# Reading a minibinder interface on gamma-glutamylcyclotransferase

The binder covers a broad surface of gamma-glutamylcyclotransferase from Neopterygii, where strands, loops and helices present hydrophobic patches and exposed backbone, bordered by charged side chains. It is a 78-residue minibinder that meets this surface with two helices and their connecting loop.

Target sequence: LVRSMDDNIEIHTFLYFAYGSNLLKERLQLKNPSASIHCVARLKDYKLIFGNYKGLASDRWHGGVATIENSPADEVWGVVWRMNVADLESLDSQENVRLGAYSPVEVNVKTRGQELNCRTYIMNSCIYAPPSPQYLKVTHLLLHSFPPPFYLSLYHTLNVVNESGALYGYTVEDEEKCK

Starting binder: NEPYDAEDFRLLFSFIPGIFLQATEFFAMYANENPEISVDDEADQAYLRSLAMSAFMEYFGEFMLYLEDERRERRRRQ

All structures and outcomes here are computed rather than measured, so real binding may differ. Each round alters the working design, the best variant so far, and is judged against it.

## Round 1: M53L+Y66F

Binder M53 rests on target S145, while Y66 hydrogen-bonds to target R42 and touches W77 and T111. What happens to affinity with M53L+Y66F?

Result: Predicted affinity falls. F66 keeps W77 and T111 but lacks the hydroxyl that bonded to R42, and L53 has no steady partner. Either loss could be responsible.

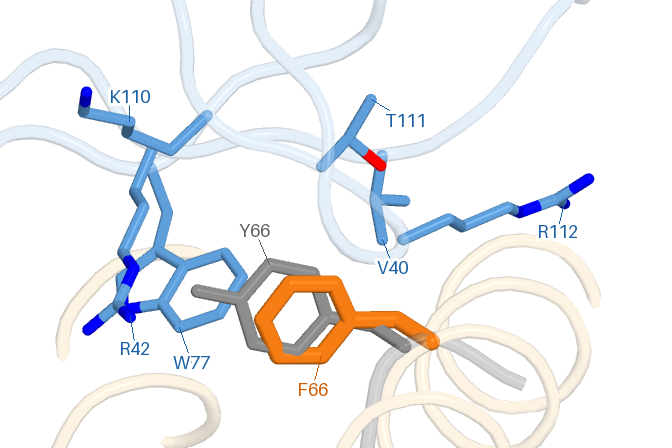
Y66F near target R42, W77 and T111, with the old side chain gray, the new one orange and target residues blue. Throughout, dashed lines are the polar contacts of just the one model drawn; the discussion ignores those that don't recur across predictions.

## Round 2: A23P

Binder A23 grazes target L23. Would dropping A23P from the panel mean missing a better binder?

Result: No, drop it; predicted binding declines. P23 sits against L23, but binder Q22 and E25 lose hydrogen bonds to the target backbone. Proline may distort this stretch of helix.

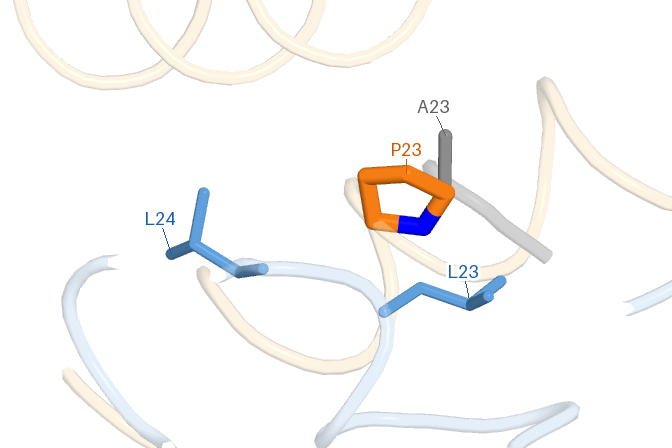
A23P beside target L23 and L24.

## Round 3: L11I+F15I

Binder L11 leans on target R42, and F15 on the target's strand residues V40 and W77. Does L11I+F15I strengthen the binder's hold?

Result: No, predicted binding gets far weaker. The binder cannot be placed reliably, so contacts offer no explanation. Isoleucine branches near the backbone and may fit this helical face poorly.

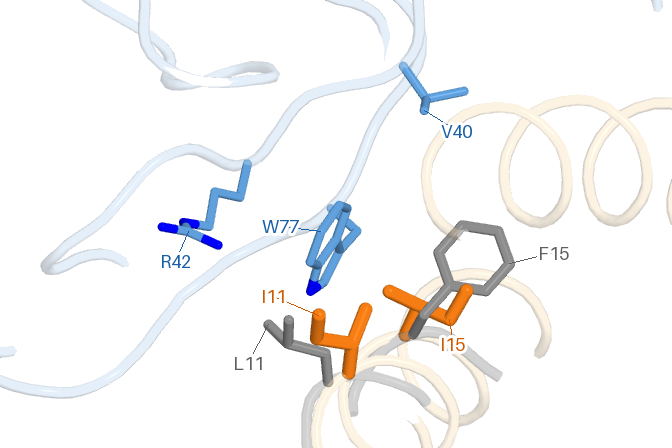
L11I+F15I with target V40, R42 and W77.

## Round 4: F15M+Y59V

Binder F15 covers target V40 and W77. Binder Y59 bonds to the backbone of target L23 and nestles against L23, I37 and V79. Would you keep F15M+Y59V or drop it?

Result: Drop it; predicted binding suffers badly. No dependable bound arrangement emerges. Removing two aromatic rings plausibly leaves the strands poorly covered.

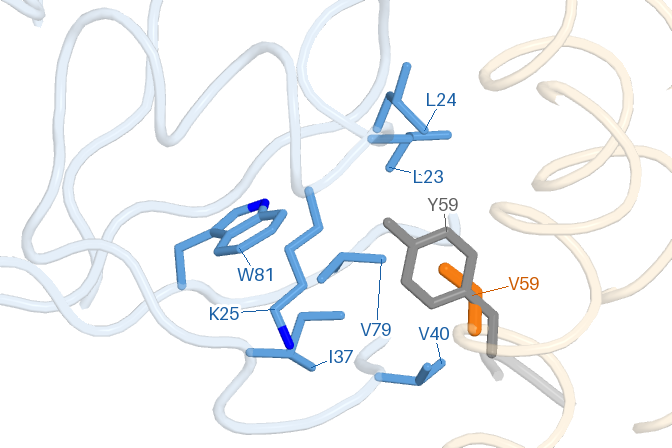
Y59V among target L23, I37 and V79.

## Round 5: I16W+P17Y

Binder I16 touches target F150, and P17 meets target L154 and T157. If the binder carried I16W+P17Y, would binding get stronger?

Result: No, it is expected to stay about the same. W16 reaches both F146 and F150 on the target, while Y17 finds no lasting contact. Gain and loss may cancel.

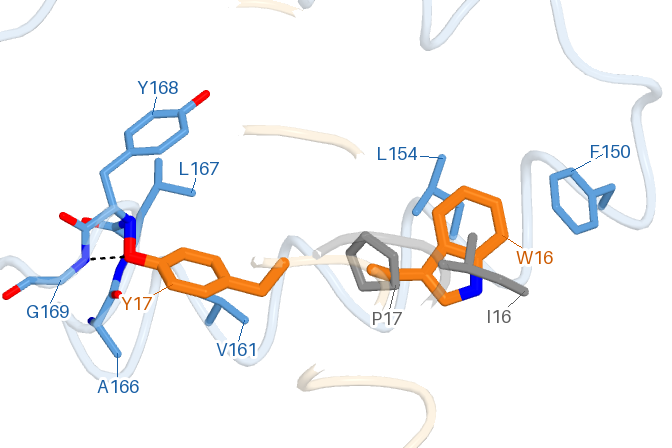
I16W+P17Y near target F150 and L154.

## Round 6: L11D+Q45W

Binder L11 lies against target R42, and Q45 against target L141. How does affinity respond to L11D+Q45W?

Result: Computed affinity falls. D11 forms a salt bridge with R42, and W45 spans target V138 and L141. Binder Q22, E25 and F26 each lose a contact, however, which may outweigh those additions.

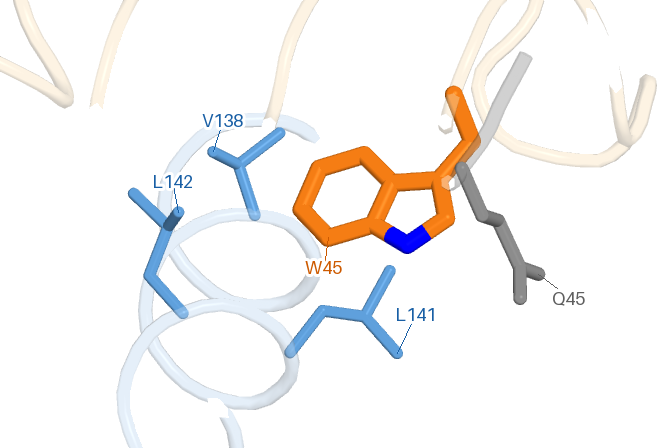
Q45W beside target V138, L141 and L142.

## Round 7: D69E

Binder D69 makes a salt bridge with target R112. Would skipping D69E mean missing a better binder?

Result: No, it is predicted to bind about the same. E69 touches R112 without the bridge, which binder E62 now supplies. The charge pairing here seems adaptable.

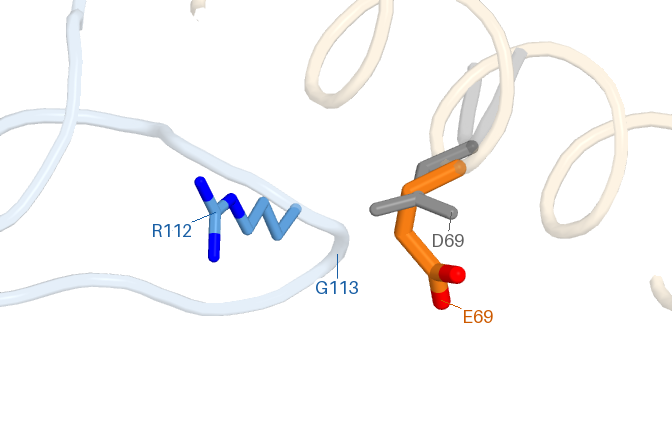
D69E next to target R112 and G113.

## Round 8: L21A+F63Y

Binder L21 contacts target T157 and L158, and its backbone bonds to Y135. Binder F63 rests on target W77. Does L21A+F63Y tighten the hold?

Result: No, modelled binding is far weaker, with no trustworthy placement to inspect. Alanine may leave a hydrophobic gap, or the added hydroxyl may sit badly near W77.

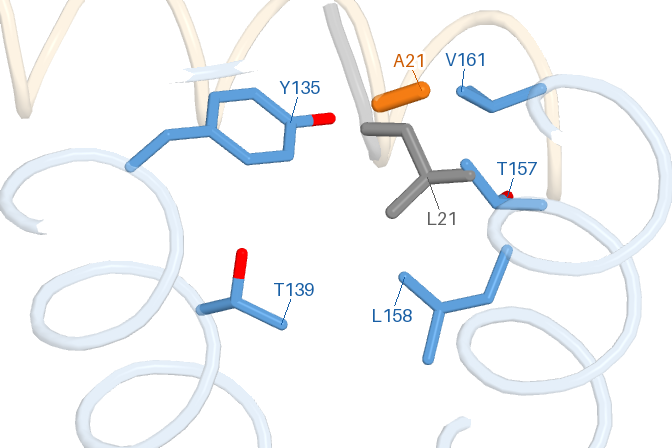
L21A with target Y135, T157 and L158.

## Round 9: A28N+Q45V

Binder A28 tucks among target W61, Q134, Y135 and V138, while Q45 touches target L141. Is A28N+Q45V one to keep or drop?

Result: Drop it; predicted binding suffers. N28 retains only Y135, and V45 hardly reaches L141. The niche around binder position 28 may be too tight for asparagine, though either substitution could be at fault.

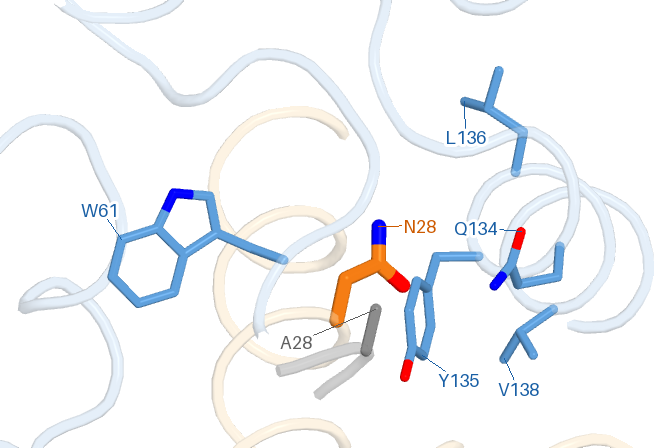
A28N amid target W61, Q134, Y135 and V138.

## Round 10: G18Q+V39I

Binder G18 has no stable partner, and the loop residue V39 touches target K137. With G18Q+V39I, would binding get stronger?

Result: Yes, it is predicted to strengthen, and this variant replaces the start as the working design. Q18 hydrogen-bonds to the backbone of target E75 and W77, while I39 meets target Q134. An amide anchored to a strand is a plausible cause, although isoleucine may contribute.

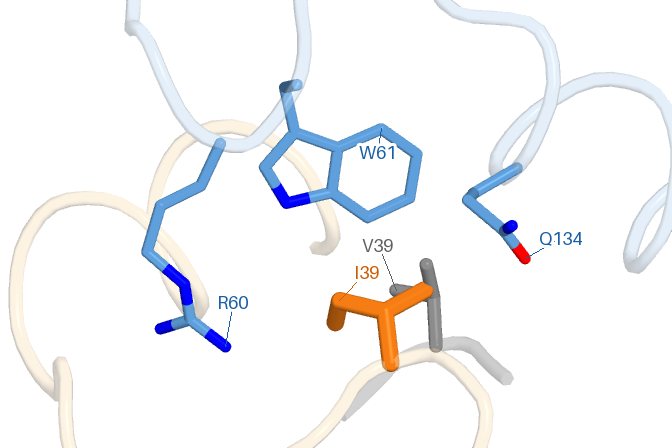
V39I near target R60, W61 and Q134, with the old binder laid onto the new pose.

## Round 11: P17A

Binder P17, in the first helix, now sits against target S153 and L154. What happens to affinity when P17A is introduced?

Result: Predicted affinity rises, and P17A joins the working design. A17 only brushes target T157 and L158, while binder I16 gains target L154. Alanine probably suits the helix better than proline. Tyrosine brought no gain alongside I16W, so small size or the surrounding sequence may also matter.

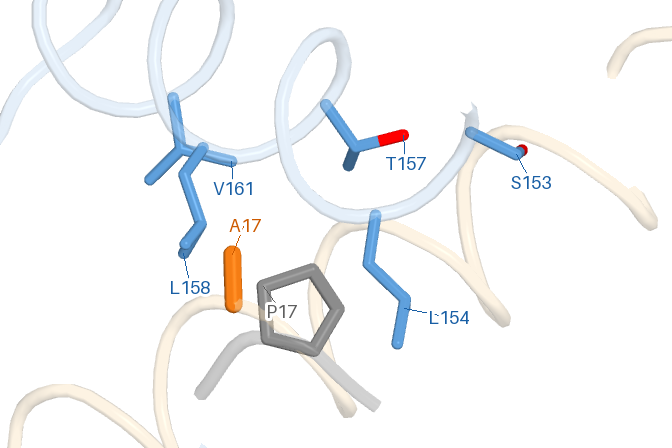
P17A beside target S153, L154, T157 and L158.

## Round 12: R49M

Binder R49 lies across target V138, L141 and L142. Would leaving out R49M mean missing a better binder?

Result: No, computed binding is about the same, and R49 stays. Methionine touches the same residues, suggesting that arginine serves here mainly through its hydrocarbon stem.

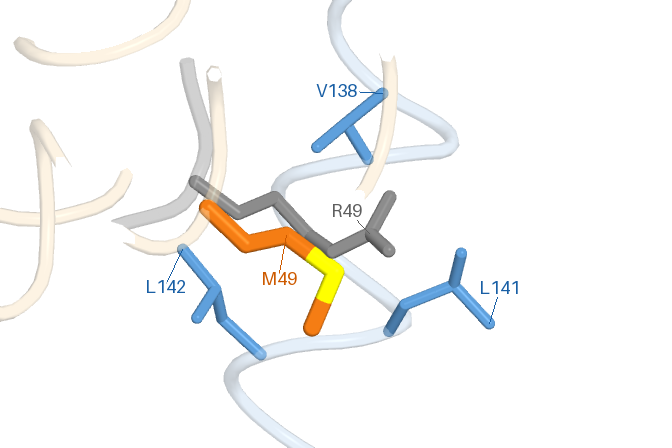
R49M against target V138, L141 and L142.

## Round 13: F20A+L21F

Binder F20 fills a patch of target T139, L142, L143, F146 and L154, while L21 now contacts target L158 and Y168. Does F20A+L21F strengthen binding?

Result: No, predicted binding weakens sharply. A20 keeps only L143, and F21 shifts to target F50 and L136. The new ring apparently cannot make up for the vacated patch, and may itself fit poorly.

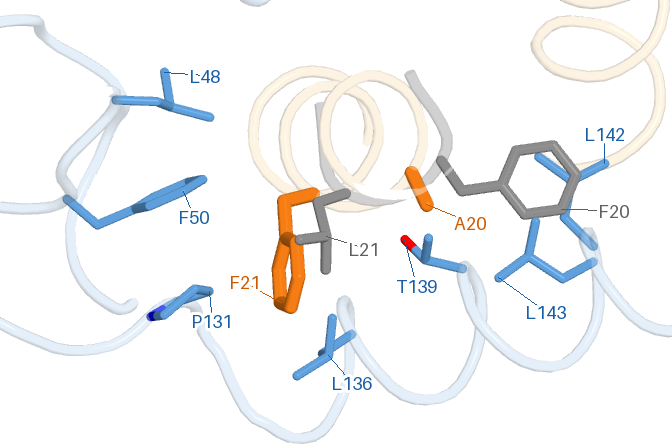
F20A+L21F with target F50, L136, L142 and L143.

## Round 14: Q18M+Q45K

Binder Q18 bonds to the backbone of target E75 and W77, and Q45 now touches target V138. Would you keep Q18M+Q45K?

Result: Drop it; modelled binding suffers greatly. M18 touches W77 but cannot reproduce the amide's hydrogen bonds, and K45 moves to target L141. Losing the strand anchor is a likely cause, though lysine may share the blame.

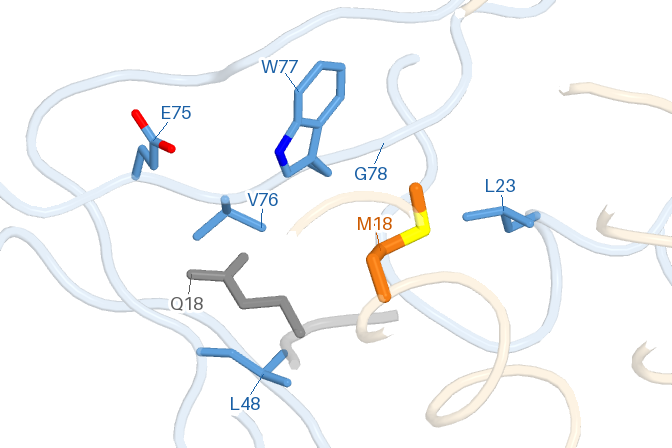
Q18M alongside target E75, V76 and W77.

## Round 15: F26A+F27I

Binder F26 contacts the target loop at S21, L23 and L24, while F27 meets target Y135, V138 and T139. If the binder carried F26A+F27I, would it bind more strongly?

Result: Yes, stronger binding is predicted, and both substitutions enter the working design. A26 keeps S21, I27 spans L24 and V138, and binder Q18, I19 and L21 gain contacts. Less bulk may let the first helix settle more comfortably.

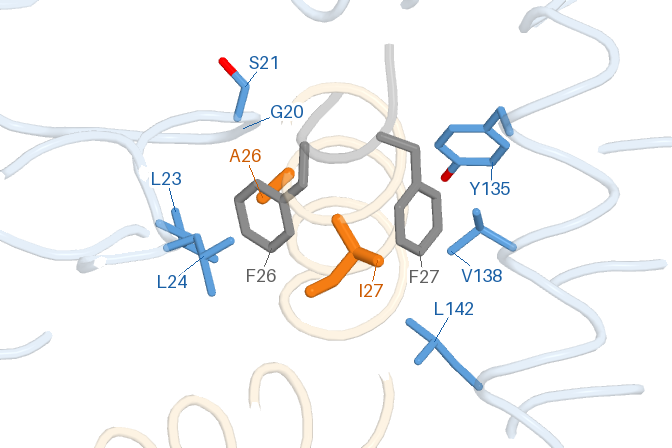
F26A+F27I between target S21, L24, Y135 and V138.

## Round 16: E25D+I39Y

Binder E25 bonds to the backbone of target S21 and A66, and I39 now touches target K137. What does E25D+I39Y do to affinity?

Result: Predicted affinity holds steady, so neither is adopted. The shorter D25 keeps the S21 bond but loses A66. Y39 bonds to target Q134 and touches K137 and V138, perhaps compensating.

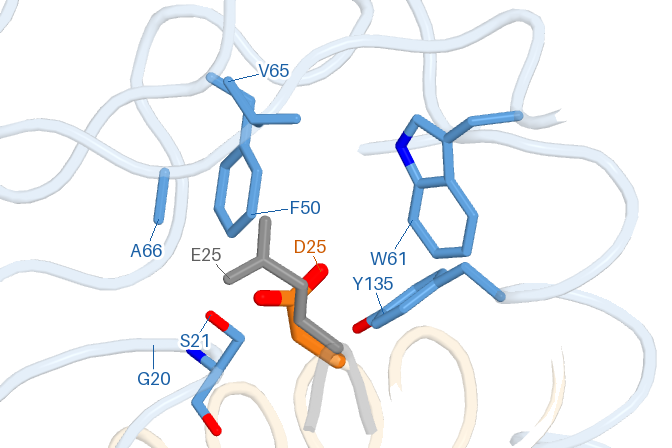
E25D near target S21, A66 and Y135.

## Round 17: D69K

Binder D69 still pairs with target R112. Would discarding the charge reversal D69K mean missing a better binder?

Result: No, expected binding is about the same, and D69 remains. K69 loses the salt bridge but lies along target R112 and G113. As with glutamate, the bridge from this position appears dispensable.

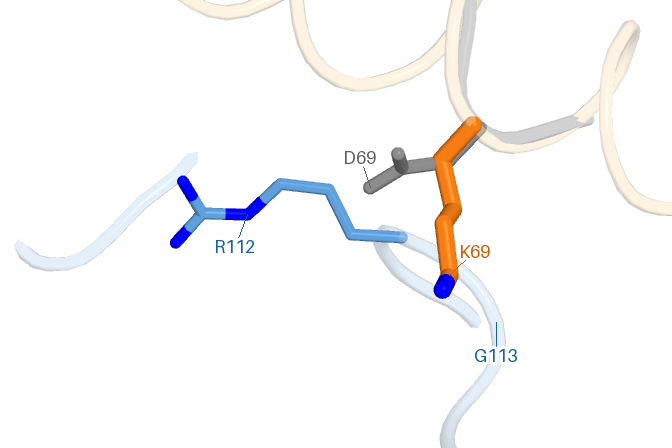
D69K beside target R112 and G113.

## The final design

The best design carries P17A+G18Q+F26A+F27I+V39I and is predicted to bind far better than the start.

Final binder: NEPYDAEDFRLLFSFIAQIFLQATEAIAMYANENPEISIDDEADQAYLRSLAMSAFMEYFGEFMLYLEDERRERRRRQ

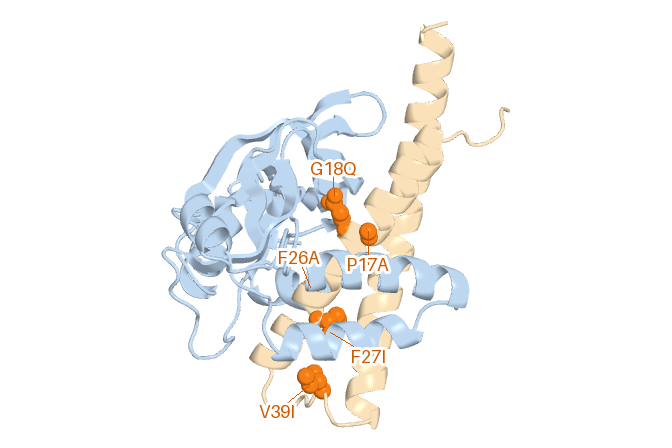
The final complex, with the target pale blue, the binder pale orange and side chains that differ from the start as orange spheres.

## What this target wants from a binder

The predictions favor a first helix that combines hydrophobic coverage with hydrogen bonds to the target backbone. Binder F15 covers target V40 and W77, F20 fills the patch around target L142 and F146, and L21 adds aliphatic contact. Every variant changing one of these is predicted to bind far worse, though always with a second substitution. Binder Q18, Q22 and E25 supply polar side chains long enough to reach the backbone.

Elsewhere on that helix, the predictions favor modest size: alanine at 17, 23, 26 and 28, and isoleucine at 27. On the second helix, they favor keeping Y59 and Y66, whose rings pack while their hydroxyls bond. Binder position 49 tolerates methionine, and 69 accepts either charge.

The predictions argue against proline at binder positions 17 and 23, shrinking the main hydrophobic anchors, and trading backbone hydrogen bonds at position 18 for simple packing. New contacts need to be weighed against what the rest of the interface gives up.